Redesigning a nanobody against a Burkholderia GAF domain-containing protein

The target was a GAF domain-containing protein from Burkholderia, or possibly one domain of it: MRAGRFTDTHTAAYVAAHPHRDEVEILRAMVERTIVACAVASFLGAGHVVRLHDGQRWATPLTSRLDVIMAPLMATGEETLYVRSRDGEGCVGAIRFIYGDRGWNVLGEYDDELTPLLAGALALAASLRQLMSAYFS

The starting nanobody, numbered sequentially along its chain, was: EVQLVESGGGLVQPGGSLRLSCAASGFFIDLYTMSWVRQAPGKGLEWIGRIDPQGDLDYNPSLKSLVTISRDNSKNTLYLQMNSLRAEDTATYYCARHDFETDVMDYWGQGTTVTVSS

Computed backbone of the complex, before any changes:
């Protein structure tokens, strides 16, 4: 059986579009994209819709599709994901993604109501940060 | 839970200055567009200005020379500085959070009252 790799076609497109990055920068981006994907999938799995803002403009419409978020992801060093209830209860919350942080931490500030939905992504981020710190020590 | 609490209101003499605070909890203010709005006794709501997540400011043109909006993200607090106050600035002042999709001001504080009187 072929060894598994992260098979995010949008991550592959990201790497191809940034051919001059060194291996550490590529690995960091892959780790950060994996953590973001986990967080977004959790929001979508809860029945919410999401919209990404890149700090200058809306990068996506309001969407229930992970691939719509991941395609433009990381256009800037900081992005904000907004989470809205599909059934009309309004804004659920927002989270900031911060890329390229020395601490391998991509999950920035987030609103209190997102906390239960972020448990998996936070655990993943902590595990990957610990692994990366040990690997590059 | 989302909460906004205004403070800093009170009695001030004409020509004086005052800084109002809006303490937010349950969310981070730098993730949302935030506004100040006021309502003079017996009158309708008057929009004062807003600050967006990027820190870009927009003011009611009729008030622009008298007010300054700022925020301190480490304290999760929005501020309204008012200068050269006049009796017509007597009002209840509210901070409000905008819905990111509809831009409707969906959460409001209870307000803080400013009275400008000699």
């Amino acid at each position: 059986m072929r060894a598994g790799r992260f098979t995010d076609t949008h991550t592959a497109a990201y790497v191809a579009a940034h051919p001059h990055r060194d291996e550490v920068e590529i690995l960091r981006a892959m780790v950060e994209r994996t953590i973001v994907a986990c967080a977004v999938a959790s929001f979508l799995g809860a029945g919410h819709v999401v919209r990404l803002h890149d700090g200058q403009r809306w990068a996506t419409p309001l969407t229930s599709r992970l691939d719509v978020i991941m395609a433009p992801l990381m256009a800037t060093g900081e992005e904000t994901l907004y989470v809205r209830s599909r059934d009309g209860e309004g804004c659920v919350g927002a989270i900031r993604f911060i890329y390229g942080d020395r601490g391998w931490n991509v999950l920035g500030e987030y609103d209190d109501e997102l906390t239960p939905l972020l448990a998996g992504a936070l655990a993943l981020a902590a595990s990957l940060r610990q692994l990366m710190s040990a690997y590059f020590s | 839970e989302v909460q906004l609490v205004e403070s800093g209101g009170g009695l001030v003499q004409p020509g004086g200055s005052l800084r109002l605070s809006c303490a937010a909890s349950g969310f981070f203010i730098d993730l949302y567009t935030m506004s100040w709005v006021r309502q003079a006794p017996g009158k309708g709501l008057e929009w004062i200005g807003r600050i967006d997540p990027q820190g870009d400011l927009d003011y009611n043109p009729s008030l622009k020379s008298l007010v300054t909006i700022s925020r301190d993200n480490s304290k999760n607090t929005l501020y309204l500085q008012m200068n050269s106050l006049r009796a017509e600035d007597t009002a209840t002042y509210y901070c409000a959070r905008h819905d990111f999709e509809t831009d409707v001001m969906d959460y409001w504080g209870q307000g803080t009252t400013v009275t400008v009187s000699s």

All the structures and binding changes described here were predicted by computer, and none was measured in an experiment.

The first round made the substitution G26D in CDR1, the nanobody's first binding loop, where Gly26 formed a backbone-to-backbone hydrogen bond with the target's Asp112. Predicted binding was weaker than for the starting design. The hydrogen bond disappeared, the new carboxylate sat close to that of Asp112, and the binder's Phe27 and Phe100 lost contact with the target's Asp111 and Val83, respectively. Repulsion between the acids probably unsettled the loop, although the loss of glycine's backbone freedom may also have mattered.

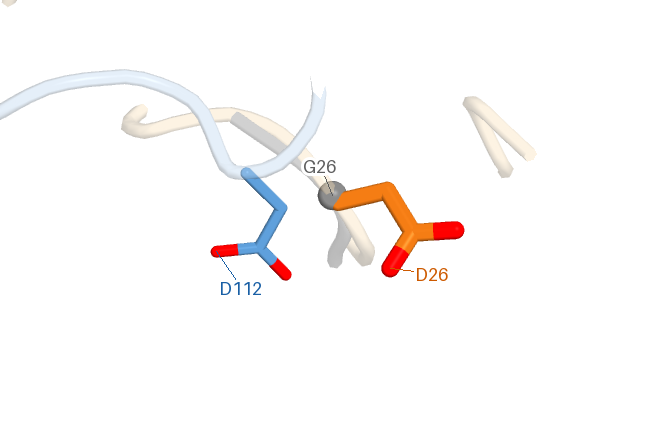
G26D beside the target's Asp112, with the old side chain in gray, the new one in orange and target residues in blue. The close-ups each come from a single predicted structure, whose polar contacts are dashed; some don't hold up in repeat predictions, and the text doesn't count them.

Round two tried D30H, also in CDR1. Asp30 made a salt bridge and a backbone hydrogen bond with the target's Arg96, while lying near the like charge of its Glu109. The substitution was computed to be favorable, and this design became the running best. His30 gave up the links to Arg96 and hydrogen-bonded to Glu109. Turning a repulsive neighbor into a partner was apparently worth more than the salt bridge.

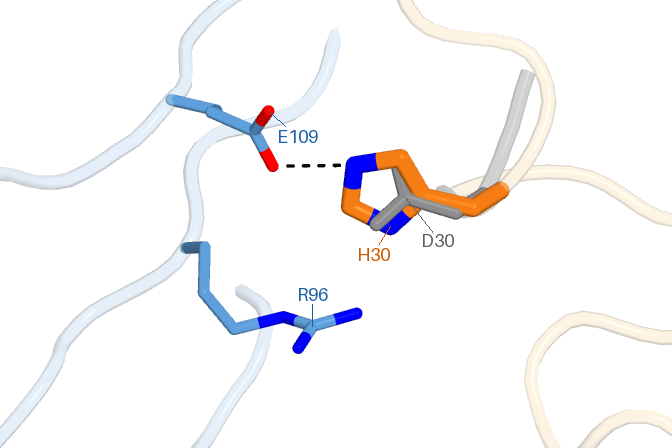
D30H with the target's Arg96 and Glu109.

Next came R97F at the base of CDR3, where the binder's Arg97 only grazed the target's Cys91. It was predicted to impair binding, so arginine stayed. Phe97 found no lasting contact with the target, though the binder's Tyr32 gained one with the target's Tyr82. The contacts do not explain this result well; the arginine may have helped through its charge or by supporting the loop.

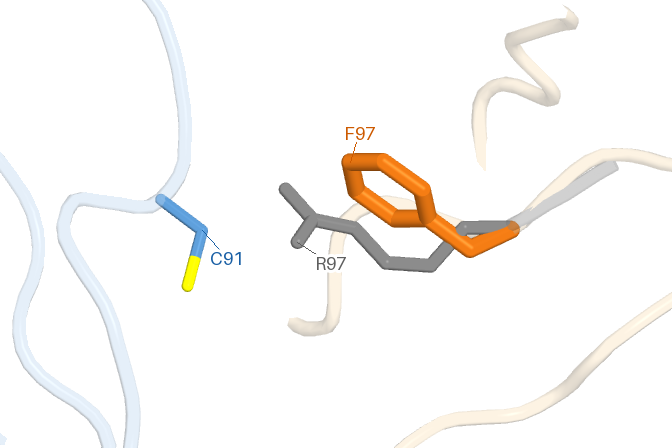
R97F near the target's Cys91.

Round four moved to CDR2 with Q54W. Gln54 lay at the edge of the interface, just brushing the target's His53 and Gly55. Compared with the running best, predicted binding was weaker. Trp54 did rest more fully against both residues, but the cost of accommodating a large, rigid ring there may have exceeded whatever the added contact offered.

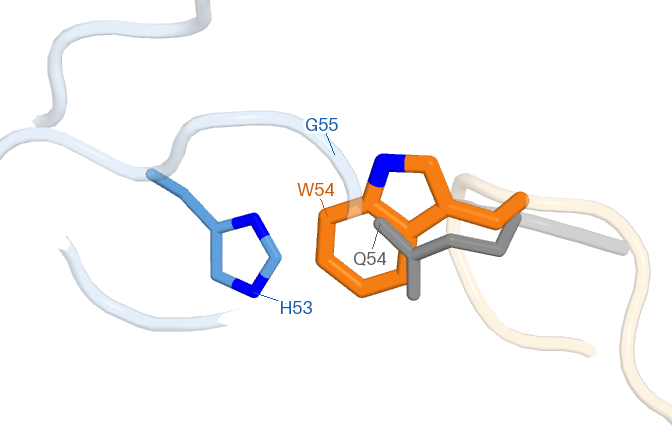
Q54W next to His53 and Gly55 of the target.

In round five, D99S replaced the CDR3 aspartate that formed a salt bridge with the target's Arg84. This was computed to be highly unfavorable. Ser99 had no stable partner, and the binder's Glu101 shifted its salt bridge from the target's Arg51 to Arg84, also leaving the target's Leu62. The likely lesson is that this basic patch needed both acids, since Glu101 covered Arg84 only by abandoning Arg51.

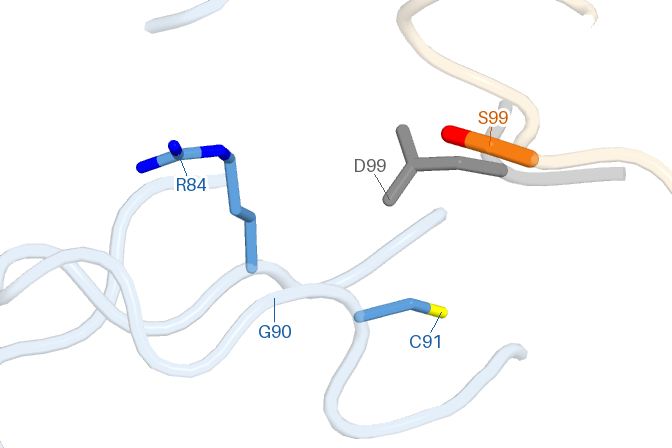
D99S with the target's Arg84, Gly90 and Cys91.

Round six returned to CDR1 for F27E, at a phenylalanine that lay against the target's Asp111. The substitution was predicted to impair binding. Glu27 still touched Asp111, but now brought a negative charge up to it, and the binder's Tyr32 lost its packing against the target's Ala94. As with G26D, an added acid seemed poorly suited to this acidic stretch of the target.

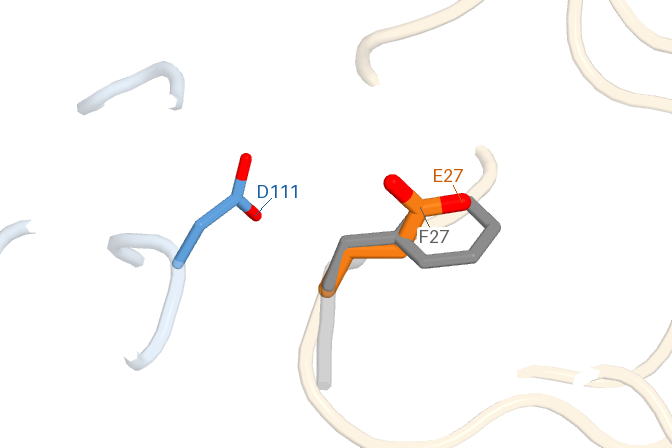
F27E beside the target's Asp111.

Y32F, in round seven, removed a hydroxyl group from CDR1. Tyr32 sat against the target's Cys91, Ala94 and Asp111, hydrogen-bonding to Asp111 and to the backbone of Ala94. Predicted binding came out weaker. Phe32 kept the packing and added the target's Tyr82, but the hydrogen bonds were gone, as was one from the backbone of the binder's Phe28 to Asp111. A new salt bridge between the binder's Arg97 and Asp111 apparently could not make up for them.

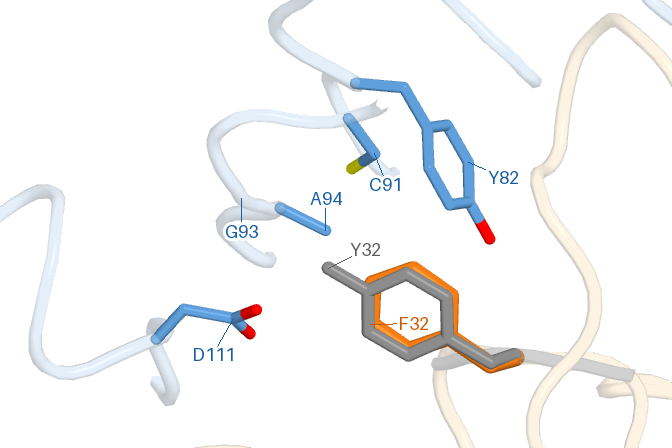
Y32F among the target's Tyr82, Cys91, Gly93, Ala94 and Asp111.

Round eight reversed a charge in CDR3 with E101K. Glu101 formed a salt bridge with the target's Arg51 and leaned on its Leu62 and Arg84. Predicted binding was much weaker than for the running best. Lys101 still reached Leu62 and Arg84, but the salt bridge was lost. With the packing preserved, charge was the probable cause: a positive side chain now faced a patch of arginines.

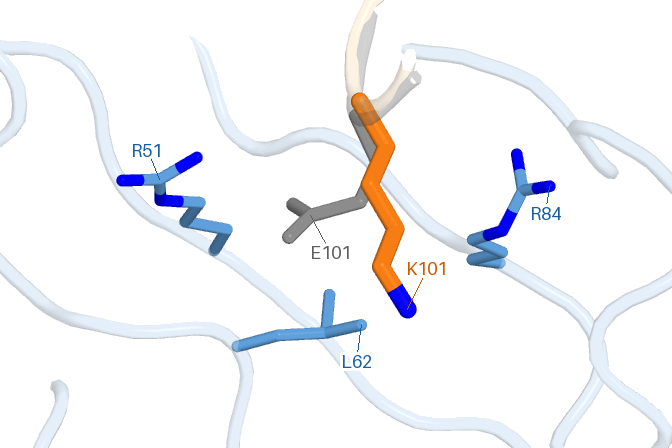
E101K with Arg51, Leu62 and Arg84 of the target.

The substitution in round nine was F100Y. From its place between the CDR3 acids, Phe100 touched the target's Arg51, Trp58, Leu62, Tyr82, Val83, Arg84 and Cys91. Adding the hydroxyl was computed to be unfavorable. Tyr100 retained only Trp58, Tyr82 and Cys91, and made no hydrogen bond to the target. Perhaps the longer side chain, with its polar tip, could not settle where the plain ring had been.

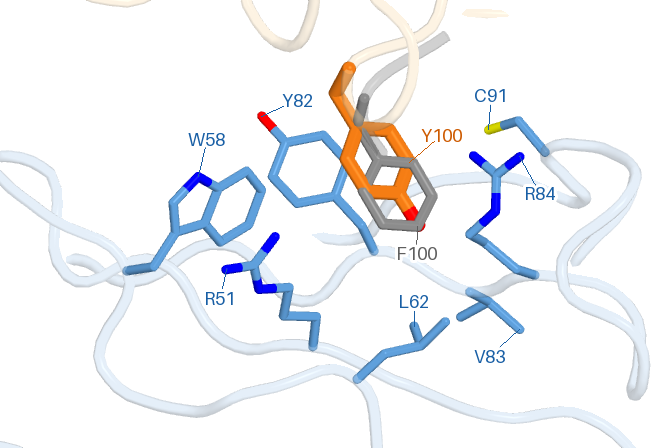
F100Y amid the target's Arg51, Trp58, Leu62, Tyr82, Val83, Arg84 and Cys91.

Round ten tested Q54S, shortening the CDR2 glutamine that lightly touched the target's His53 and Gly55. Predicted binding was essentially unchanged, and the running best kept its glutamine. Ser54 made only glancing contact with Gly55, which suggests that the longer side chain had been contributing little.

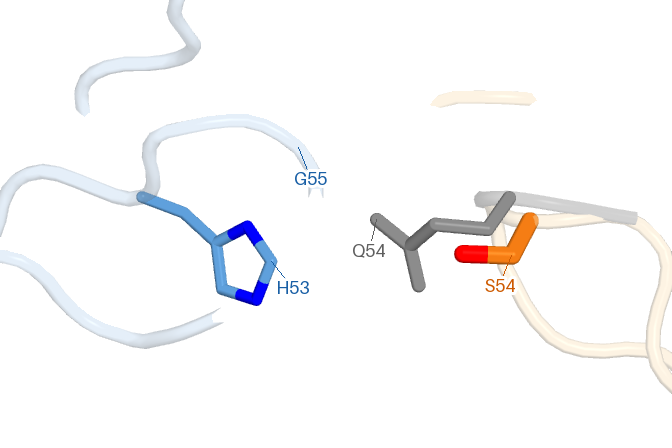
Q54S near the target's His53 and Gly55.

Round eleven put a tyrosine at the same position with Q54Y, again replacing the glutamine and its faint contacts with the target's His53 and Gly55. This was predicted to impair binding. Tyr54 lay against both residues and even hydrogen-bonded to His53, so the contacts alone do not account for the outcome. Taken with tryptophan and serine, it suggests that this edge tolerated a small side chain better than a bulky aromatic one.

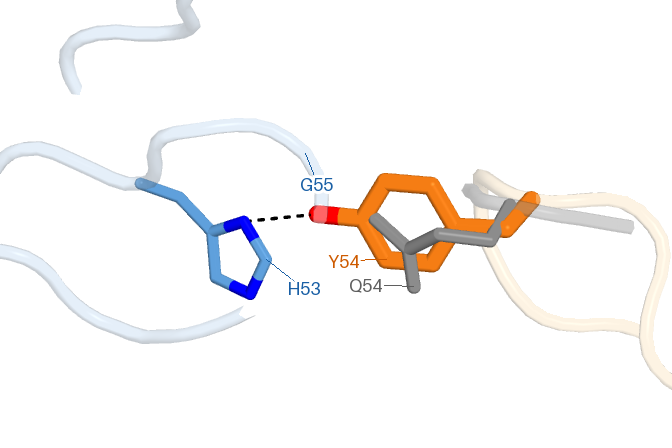
Q54Y alongside the target's His53 and Gly55.

In round twelve, F100P exchanged the CDR3 phenylalanine for proline, removing the ring that contacted the target's Arg51, Trp58, Leu62, Tyr82, Val83, Arg84 and Cys91. Predicted binding was stronger, and F100P joined D30H in the running best. Pro100 touched just Trp58, Tyr82 and Cys91, the same residues as Tyr100, so the list of partners cannot explain the gain. Proline is compact, sits well against aromatic rings and restricts the backbone. It may have held the loop in a shape that suited the flanking acids, which tyrosine would not have done.

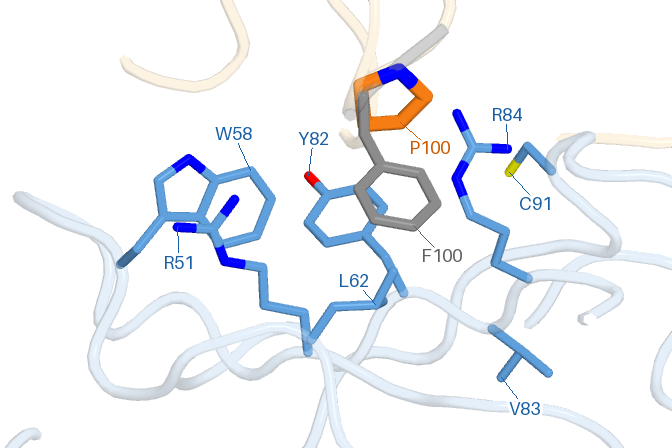
F100P with the target's Arg51, Trp58, Leu62, Tyr82, Val83, Arg84 and Cys91.

Round thirteen made L31E in CDR1. Leu31 rested on the target's Ala94, and its backbone hydrogen-bonded to the target's Tyr82. The substitution was predicted to impair binding severely. The variant could not be placed reliably on the target, so its contacts are unknown. A plausible reason is that glutamate brought a charge into a partly nonpolar site close to the target's acidic Glu109 and Asp111.

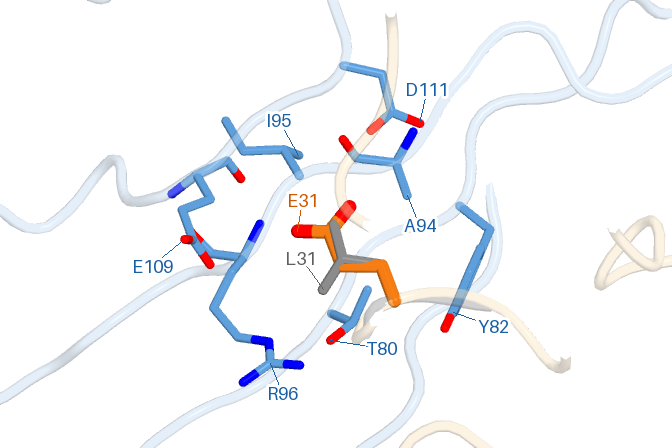
L31E, laid onto the earlier design's pose, with the target's Thr80, Tyr82, Ala94, Ile95, Arg96, Glu109 and Asp111.

Y32M followed in round fourteen, replacing the CDR1 tyrosine that touched the target's Cys91 and both contacted and hydrogen-bonded to its Ala94 and Asp111. The change was computed to be strongly unfavorable. Met32 reached only the target's Tyr82, and the binder's Pro100 came away from the target's Trp58. Phenylalanine had at least preserved the ring, and losing both ring and hydroxyl probably explains the larger penalty here.

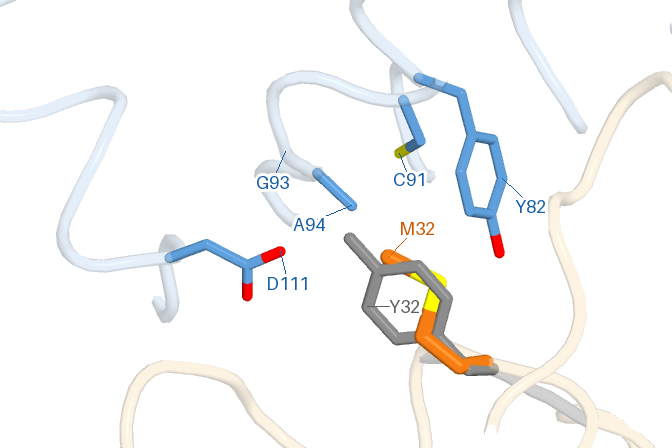
Y32M with Tyr82, Cys91, Gly93, Ala94 and Asp111 of the target.

Round fifteen tried H30Y at the CDR1 histidine that hydrogen-bonded to the target's Glu109. The substitution was computed to be about neutral, and histidine was retained. Tyr30 also hydrogen-bonded to Glu109, while lying against it and the target's Arg96. What seemed to count at this position was offering Glu109 a hydrogen bond donor in place of an acid, with extra packing adding little.

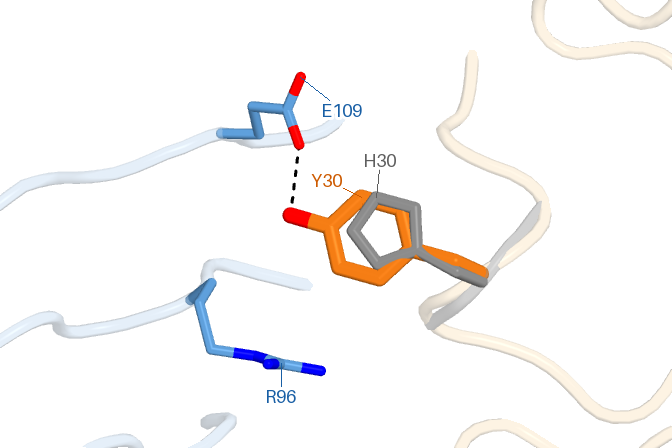
H30Y beside the target's Arg96 and Glu109.

In round sixteen, L31F enlarged the CDR1 leucine that touched the target's Ala94 and made a backbone hydrogen bond to its Tyr82. It was predicted to improve binding and was carried forward with D30H and F100P. Phe31 kept that hydrogen bond and spread across the target's Thr80, Ala94, Ile95, Arg96, Glu109 and Asp111. The flat ring probably filled space that leucine had left open, enough to outweigh the binder's Tyr32 losing its packing and hydrogen bond with Ala94.

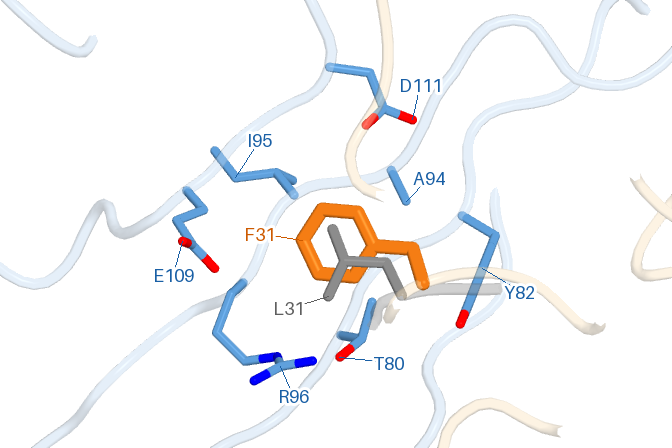
L31F among the target's Thr80, Tyr82, Ala94, Ile95, Arg96, Glu109 and Asp111.

Round seventeen changed the same residue with F31W, swapping out the ring that lay across the target's Thr80, Ala94, Ile95, Arg96, Glu109 and Asp111. Against the new running best, predicted binding was far weaker. Trp31 held on to the backbone hydrogen bond with the target's Tyr82, but its packing was confined to Tyr82, Ala94 and Arg96. The indole was likely too large to sit as phenylalanine had.

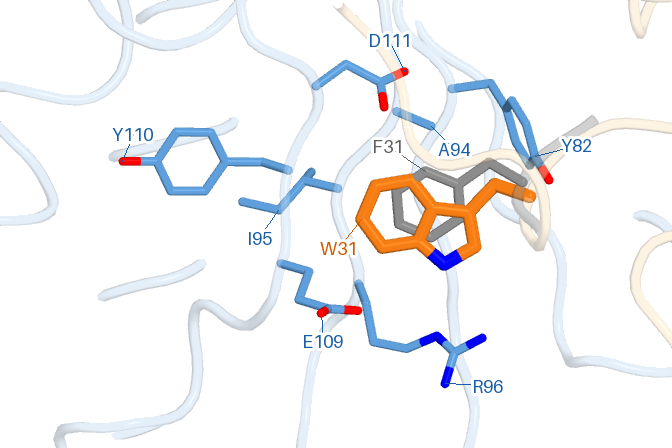
F31W with the target's Tyr82, Ala94, Ile95, Arg96, Glu109, Tyr110 and Asp111.

Round eighteen introduced Y32V in CDR1, where Tyr32 now contacted the target's Cys91 and Asp111 and hydrogen-bonded to the latter. This was predicted to impair binding greatly. Val32 made no persistent contact with the target. Although the binder's Phe31 picked up the target's Tyr110, its Gly26 lost the hydrogen bond to the target's Asp112 and its Phe27 parted from Asp111. Valine seemed too short to stand in for a tyrosine that helped seat the whole loop.

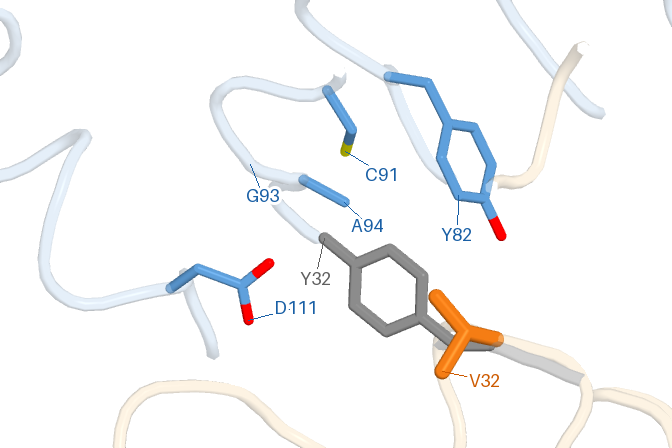
Y32V near the target's Tyr82, Cys91, Gly93, Ala94 and Asp111.

The best design overall carried D30H, L31F and F100P. Its predicted binding was much stronger than that of the starting nanobody, and its interface was modelled with confidence.

Its sequence was: EVQLVESGGGLVQPGGSLRLSCAASGFFIHFYTMSWVRQAPGKGLEWIGRIDPQGDLDYNPSLKSLVTISRDNSKNTLYLQMNSLRAEDTATYYCARHDPETDVMDYWGQGTTVTVSS

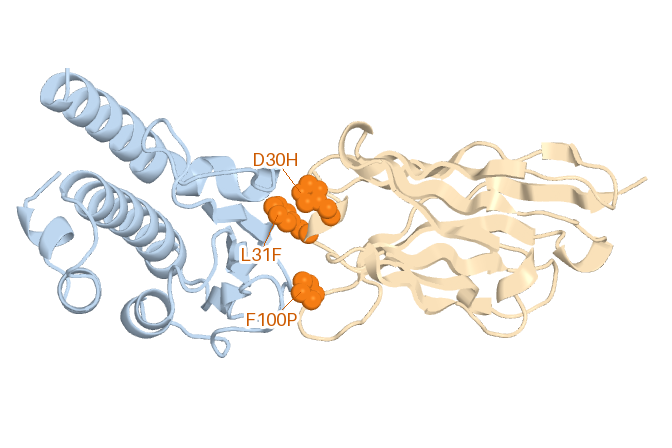
The whole final complex, with the target in pale blue, the binder in pale orange and the side chains that differ from the start as orange spheres.

The predictions favored a binder that met an acidic stretch of the target, Glu109 to Asp112, with CDR1. In that loop, Gly26 supplied a backbone hydrogen bond, while Phe27 and Phe28 lay along the stretch. Binder position 30 did best with a hydrogen bond donor for Glu109, either histidine or tyrosine. Position 31 preferred phenylalanine to both the smaller leucine and the larger tryptophan, and position 32 called for tyrosine, with its ring and its hydroxyl. In CDR3, the predictions favored acids at 99 and 101 to pair with the target's Arg84 and Arg51, and a proline between them against the target's Trp58, Tyr82 and Cys91.

The same predictions argued against acids at binder positions 26, 27, 30 and 31, against removing or reversing the charges at 99 and 101, and against tyrosine at 100. They also disfavored bulky aromatics at the peripheral positions 54 and 97. On this target, matching the local charge and fitting the available space were better guides to predicted binding than simply adding contacts.